Target, a TIGR02301 family protein from Parvibaculaceae: MLIALSLMMTVAAADPARANPILEDGLSRLAGTLGAVHYLRTLCRPSEGQQWRNKMLDILSSNDIDQASRNALIGAFNAGYSRQQSAHSRCTAAAANLGNTYARQGAQQARQLAGRLGS

Starting design, a 71-residue minibinder: MKRSRRKKLTAEDLLAFFAFALDYLESGVGGSEADAYFDEFRFAAEVSNNKPARRRLARLFERLERESRRR

Co-folded model of the target and the binder:
């Protein structure tokens, strides 16, 4: 008995609204990066509050993605947030520098992915 | 009564949101500017299936890409 069961179930997701698996993986990675940066910025600039989490939830509520995908992006955001929370408990130069690095790298990754997909 | 099928944001629109958010967080631009830009983005994406709004997103991505290369 082969793994033909998996291949027969997933005929390459012909749903046009679900789109590209590479894009979904990229979005999940970016959500995690935003969560990490959000924690590190809140740690060092608490007056910025939860605005980026709230903006993300607002955008996701307006999107035509399914609930499982929406929950996965929220979960990725929370995982990135919690990972940094476990590693950094107070604002240090290392935490601030890491937040800036993650934001820079994440913005570059988002632009690269958009450039390859959105032409 | 609002039953209208407001245009849903695509995966590319979500990607544009993440690019904008992370660029804002990296650049340190003030919150009121980010709020105004985010509201304009949401309005263009939500009100209509609007090709000018999508072109504005494409131009935003091109600008962010150029700025990344200058660094």
């Amino acid at each position: 008995m082969l793994i033909a069961l998996s291949l027969m179930m997933t005929v390459a997701a012909a749903d046009p609204a679900r789109a590209n698996p590479i894009l979904e993986d990229g979005l999940s990675r970016l959500a995690g990066t935003l969560g990490a940066v959000h924690y590190l910025r809140t740690l060092c600039r608490p007056s910025e509050g939860q605005q980026w989490r709230n903006k993300m939830l607002d955008i996701l509520s307006s999107n035509d993605i399914d609930q499982a995908s929406r929950n996965a992006l929220i979960g990725a955001f929370n995982a990135g947030y919690s990972r940094q929370q476990s590693a950094h408990s107070r604002c240090t130069a290392a935490a601030a520098n890491l937040g800036n690095t993650y934001a820079r790298q994440g913005a570059q990754q988002a632009r690269q992915l958009a450039g390859r997909l959105g032409s | 009564m609002k039953r209208s099928r407001r245009k849903k944001l695509t995966a590319e629109d979500l990607l544009a949101f993440f690019a904008f958010a992370l660029d804002y967080l990296e650049s340190g631009v003030g919150g009121s500017e980010a709020d105004a830009y985010f509201d304009e983005f949401r309005f263009a994406a939500e009100v209509s299936n609007n090709k000018p709004a999508r072109r504005r997103l494409a131009r935003l991505f091109e600008r962010l890409e150029r700025e990344s290369r200058r660094r």

The site is mostly helical. Its nonpolar surface includes target Leu27, Leu30, Leu34, Trp52, Met56 and Ile59, bordered by charged residues such as Arg41, Lys55 and Asp58 and by a loop carrying Asn63 and Asp64. The binder lays its first helix across this surface, with further contacts from the preceding loop and its second helix. All structures here are computed, and every verdict on binding comes from assessing those models, with nothing measured.

Each trial makes one swap in the current lead, the best design so far, which at first is the starting design.

Carrying K8M, the binder is predicted to attach less firmly. Binder Lys8 sits in the loop before the first helix, against target Asn63 and Asp64. Methionine has similar reach but no charge, so it may suit this polar spot less well. The variant has no reliable pose in which to check that idea.

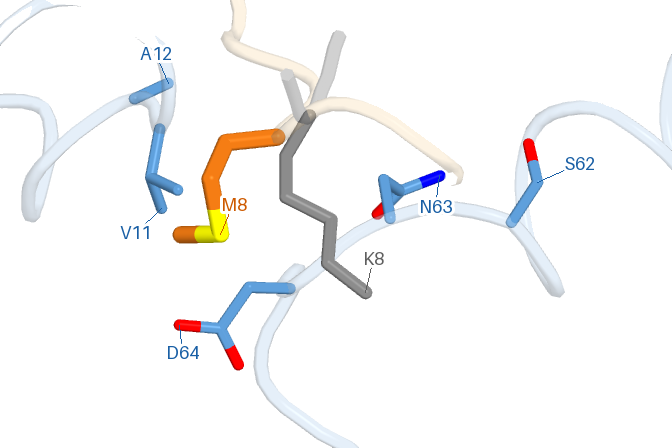
K8M near target Ser62, Asn63 and Asp64, with the old side chain in gray, the new one in orange and target residues in blue. Throughout, dashed lines are the polar contacts of just the one model drawn; the description keeps to bonds found in a majority of the models.

The F17L variant looks, in prediction, like a worse binder than the current lead. Phe17, on the binder's first helix, rests against target Leu34, Lys55, Met56 and Ile59. With leucine, the model cannot place the binder with confidence. Both residues are greasy, but the smaller one probably cannot span the surface that a flat ring covers.

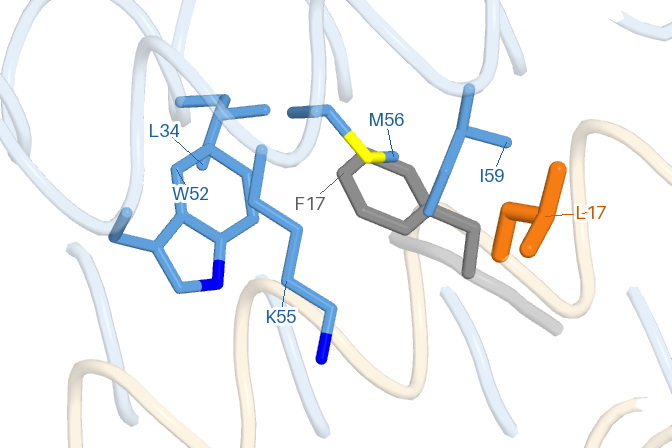
F17L among target Leu34, Trp52, Lys55, Met56 and Ile59.

Trial three, D23S: a far better binder, by computation. Binder Asp23, in the first helix, forms a salt bridge with target Arg111, whereas serine only grazes Arg111 and Ala107. Elsewhere, binder Val29 and Gly31 gain backbone hydrogen bonds to target Arg41 and Glu48, respectively. Binder Leu25 loses its backbone bond to Arg41, and binder Phe41 leaves target Ile59.

An exposed salt bridge can be worth little, because both charges are already well served by water. Giving this one up may let the binder settle better, though that is an inference. D23S becomes the current lead.

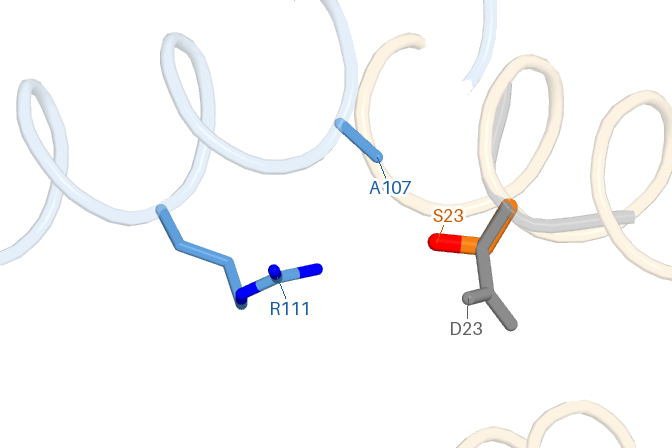
D23S beside target Ala107 and Arg111.

Next is L14Y, predicted to be far looser than the current lead. Leu14, early in the binder's first helix, nestles among target Leu27, Leu60, Asn63 and Ile65. The tyrosine variant yields no trustworthy pose. A longer, rigid ring with a hydroxyl at its tip may be hard to fit into this mostly nonpolar recess.

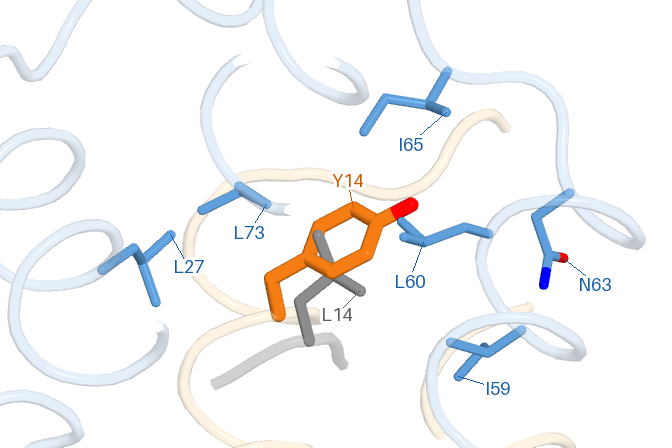
L14Y with target Leu27, Ile59, Leu60, Asn63 and Ile65.

With L22Y, the binder may well bind far less avidly, the model suggests. Binder Leu22, in the first helix, lies against target Thr33, Leu34, Gly106 and Ala107, and with tyrosine its placement becomes uncertain. Glycine and alanine let a neighboring side chain come close to a helix backbone, which cannot easily move aside. Tyrosine is plausibly too bulky for that space.

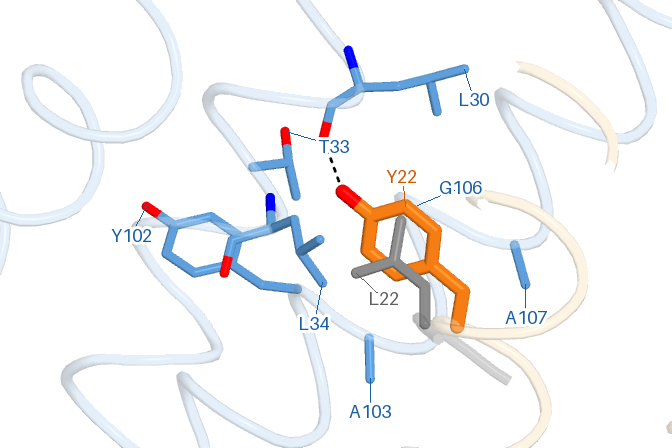
L22Y near target Thr33, Leu34, Gly106 and Ala107.

Carrying A11M, the binder is expected to attach with about equal firmness. Ala11, at the start of the binder's first helix, touches target Leu23. Methionine keeps that contact and also reaches target Leu27 and Ile65. Perhaps the extra burial only pays for restraining a flexible side chain, so more contact need not mean a better design. The lead keeps alanine.

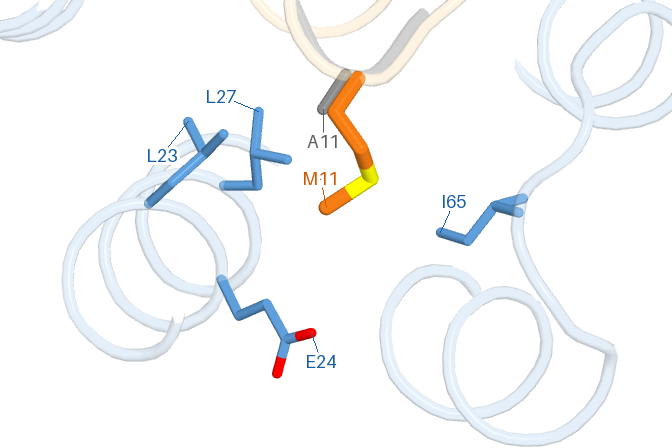
A11M beside target Leu23, Leu27 and Ile65.

The L22V variant is modelled as a much worse binder than the current lead. Valine replaces the binder leucine that reaches target Thr33, Leu34, Gly106 and Ala107, and no dependable pose emerges. It is shorter, and its branching next to the backbone is less favorable in a helix. Taken with tyrosine, this suggests that the position needs a particular size and shape.

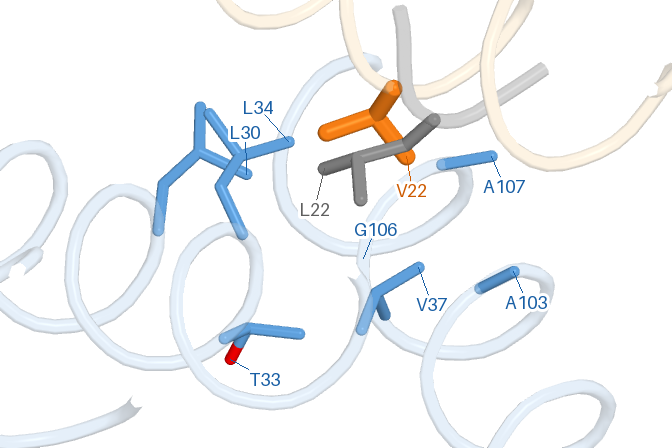
L22V near target Thr33, Leu34, Val37, Gly106 and Ala107.

Trial eight, F18L: essentially no change in predicted binding. Phe18, in the middle of the binder's first helix, contacts target Leu27, Leu30, Ala31, Leu34 and Met56. Leucine retains all of these except Ala31. In this lead, a smaller nonpolar residue seems to cover enough of the patch, but it offers no gain and phenylalanine stays.

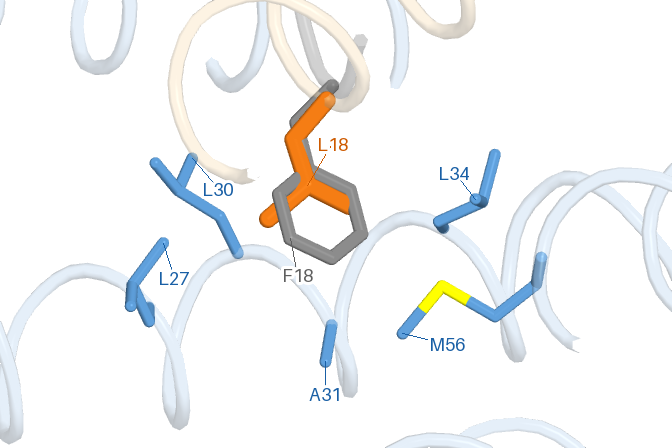
F18L among target Leu27, Leu30, Ala31, Leu34 and Met56.

Next is F38Q, probably far looser than the current lead according to the model. Phe38, on the binder's second helix, leans on target Lys55, Asp58 and Ile59. Glutamine makes no lasting contact, and the pose shifts.

The backbone hydrogen bonds from binder Leu9 to target Asn63 and from binder Val29 to target Arg41 disappear, as does the contact of binder Leu14 with target Ile65. Binder Leu25 regains its bond to Arg41 and binder Leu60 meets target Ile59, evidently without making up the loss. The ring may brace the whole arrangement in a way that a flexible amide cannot.

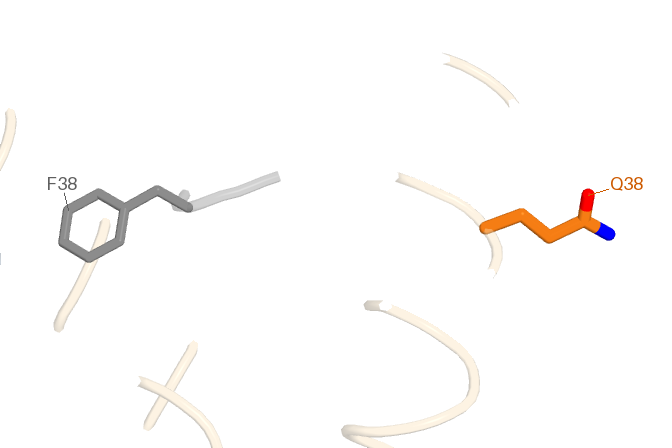
F38Q, with the earlier binder laid onto the variant's pose.

With F18Q, the binder may well bind far less avidly, going by the prediction. The ring of binder Phe18 is surrounded by target Leu27, Leu30, Ala31, Leu34 and Met56, and the glutamine variant has no convincing pose. Burying an amide among these side chains would likely strip it of water while offering few hydrogen bonds in return.

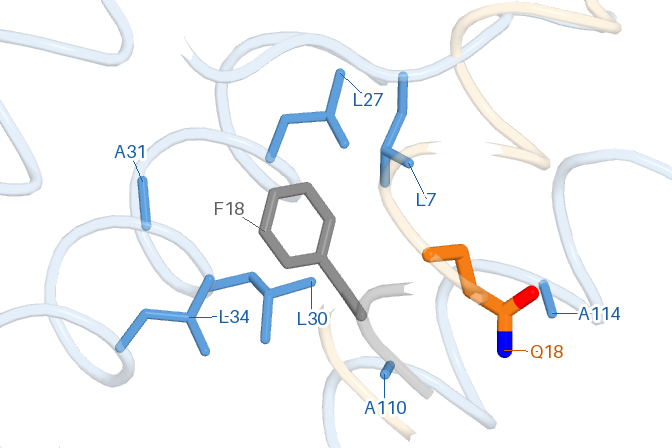
F18Q near target Leu27, Leu30, Ala31 and Leu34.

Carrying F20L, the binder is predicted to attach much less firmly. Phe20, in the binder's first helix, lies against target Trp52, while leucine holds no consistent contact. Binder Leu9, Val29 and Gly31 also lose backbone hydrogen bonds to target Asn63, Arg41 and Glu48, respectively.

There are gains, with binder Lys8 against target Asn63, binder Ala19 against target Ala110 and binder Leu25 bonding to target Arg41, but they do not compensate. The meeting of two aromatic rings may help hold the rest of the interface in register.

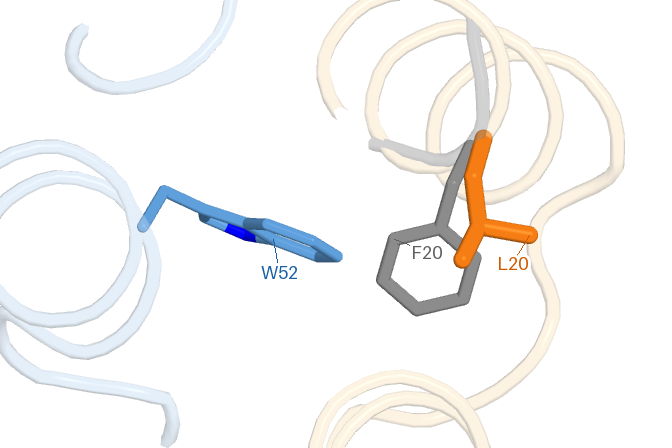
F20L beside target Trp52.

The E26K variant looks like a better binder than the current lead in the computed comparison. Binder residue 26, at the far end of the first helix, touches target Ala103 and Arg104 both as glutamate and as lysine. The contacts do not explain the gain, and putting a positive charge near an arginine would not ordinarily be expected to help. The current lead now carries D23S and E26K.

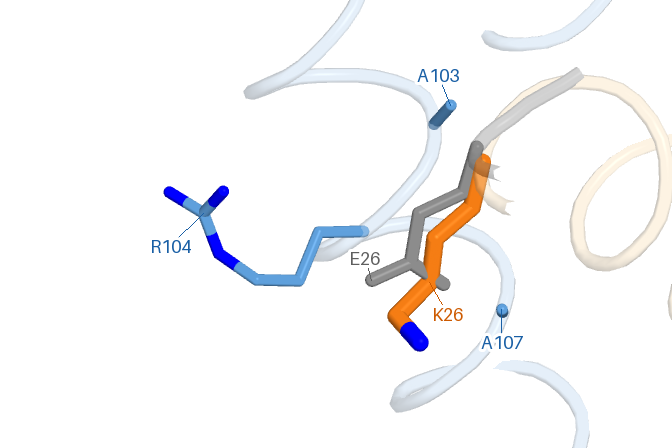
E26K near target Ala103, Arg104 and Ala107.

Trial thirteen, A19V: a far worse binder, as modelled. Ala19, in the binder's first helix, only brushes target Ala110, and with valine the binder cannot be positioned reliably. A light contact does not guarantee spare room. The added methyl groups may crowd the target helix, or valine may destabilize the binder's own.

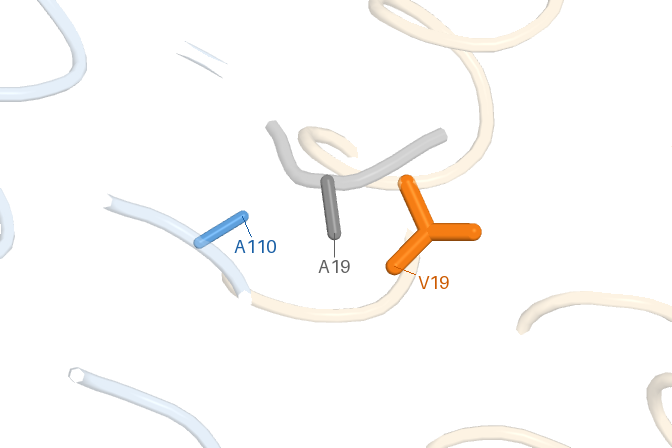
A19V beside target Ala110.

Next is F20D, predicted to be far looser than the current lead. Aspartate replaces the binder ring that rests on target Trp52, and the resulting pose is too uncertain to interpret. Short and charged, it has little to offer the broad surface of a tryptophan. Since leucine also fares badly here, losing the aromatic ring is the likeliest shared cause.

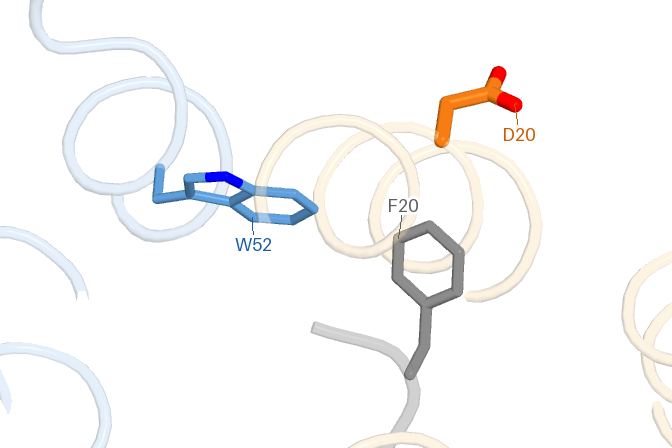
F20D beside target Trp52, with the variant laid onto the earlier design's pose.

With F18L, now made in the lead containing E26K, the binder may well bind far less avidly in the model's estimation. Binder Phe18 still touches target Leu27, Leu30, Ala31, Leu34 and Met56, but this time leucine gives no credible pose. The same swap was neutral before, and the contacts do not account for the difference. Its tolerance may depend on the rest of the sequence, or the prediction may be fragile here.

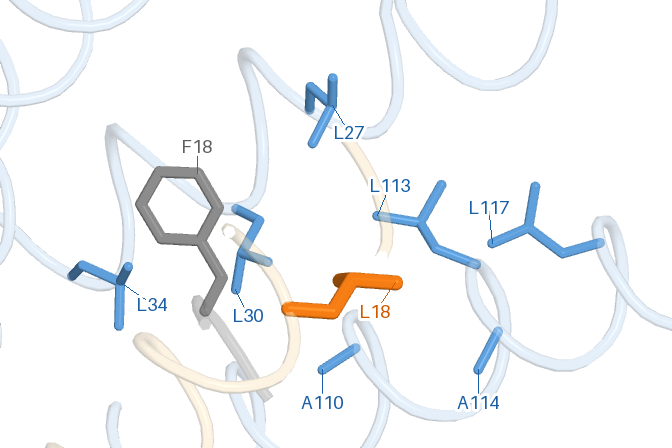
F18L near target Leu27, Leu30, Leu34, Ala110 and Leu113.

Carrying L22K, the binder is expected to attach far less firmly. Lysine brings a charge to the spot where binder Leu22 meets target Thr33, Leu34, Gly106 and Ala107, none of which can neutralize it. The model finds no secure placement. With a larger, a smaller and a charged residue all faring badly, this pocket seems closely matched to leucine.

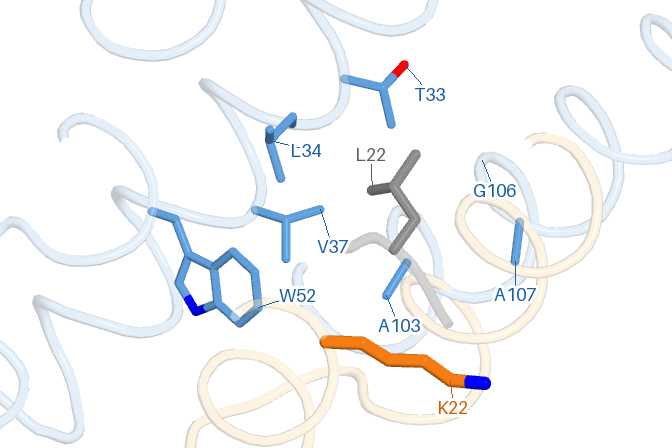
L22K near target Thr33, Leu34, Gly106 and Ala107, with the variant laid onto the earlier design's pose.

The G31A variant looks like a much worse binder than the current lead, again by prediction. Gly31, at the start of the binder's second helix, makes backbone hydrogen bonds to target Glu48 and Gln51. Alanine leaves the pose unresolved. Even a methyl group could obstruct so close an approach, or disfavor a backbone shape that glycine adopts easily.

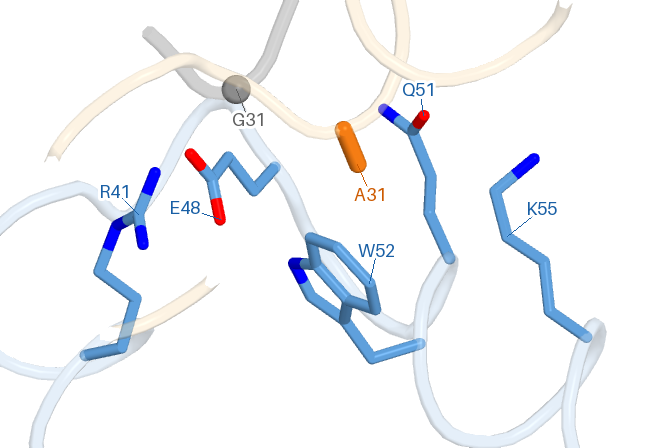
G31A near target Arg41, Glu48, Gln51 and Trp52.

Trial eighteen, K8Y: a far worse binder in the calculation. In the current lead, binder Lys8 just skims target Ser62, Asn63 and Asp64, and the tyrosine variant has no well-defined pose. Such faint contacts hardly explain so large a drop. Both tyrosine and methionine remove a positive charge near Asp64, which may be part of the reason.

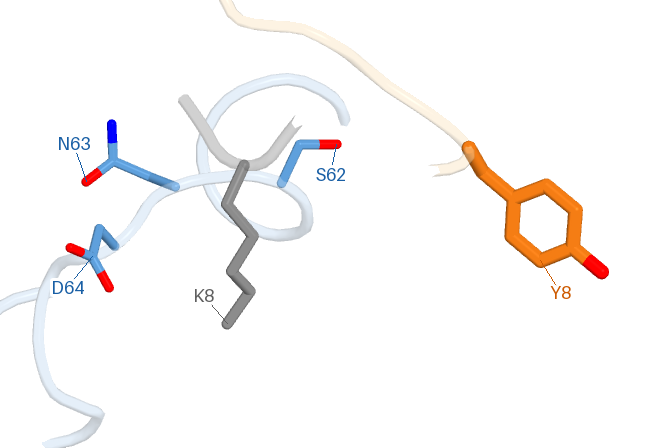
K8Y near target Ser62, Asn63 and Asp64, with the variant laid onto the earlier design's pose.

The best design overall carries D23S and E26K. It is predicted to bind far better than the start, and its interface is modelled with confidence.

Final design: MKRSRRKKLTAEDLLAFFAFALSYLKSGVGGSEADAYFDEFRFAAEVSNNKPARRRLARLFERLERESRRR

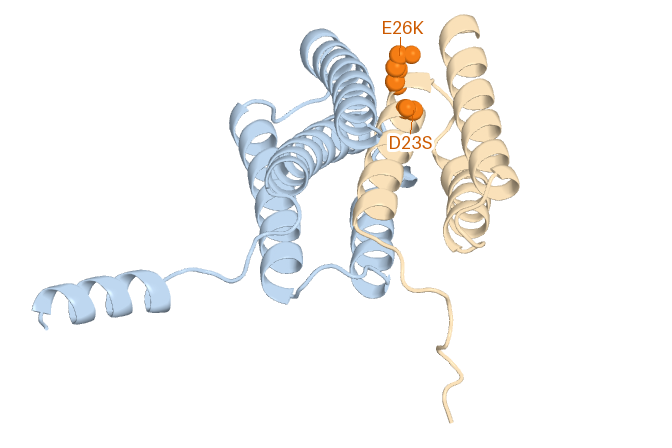
The whole final complex, with the target in pale blue, the binder in pale orange and the side chains that differ from the start as orange spheres.

For this target, the predictions favor a helix with closely fitted nonpolar side chains. On the binder, that means leucine at 14 near target Leu27 and Leu60, leucine at 22 against target Gly106 and Ala107, and phenylalanine at 17 and 18 over target Leu34 and Met56. Leucine at 18 is tolerated in only one of the two backgrounds. Binder Phe20 on target Trp52 and binder Phe38 on target Lys55 and Ile59 also appear to carry the interface.

Around that core, the models favor small residues at binder Ala19 and Gly31, the latter bonding through its backbone to target Glu48 and Gln51. They prefer serine to aspartate at binder position 23, and lysine at 8 and 26. Binder Leu9, Leu15 and Leu25 add packing, and binder Asp35 and Arg42 pair with target Lys55 and Asp58, though none of these is tested by a swap.

The predictions argue against polar or charged groups in the nonpolar core, smaller replacements for its aromatic rings, and added bulk at binder positions 14, 19, 22 and 31.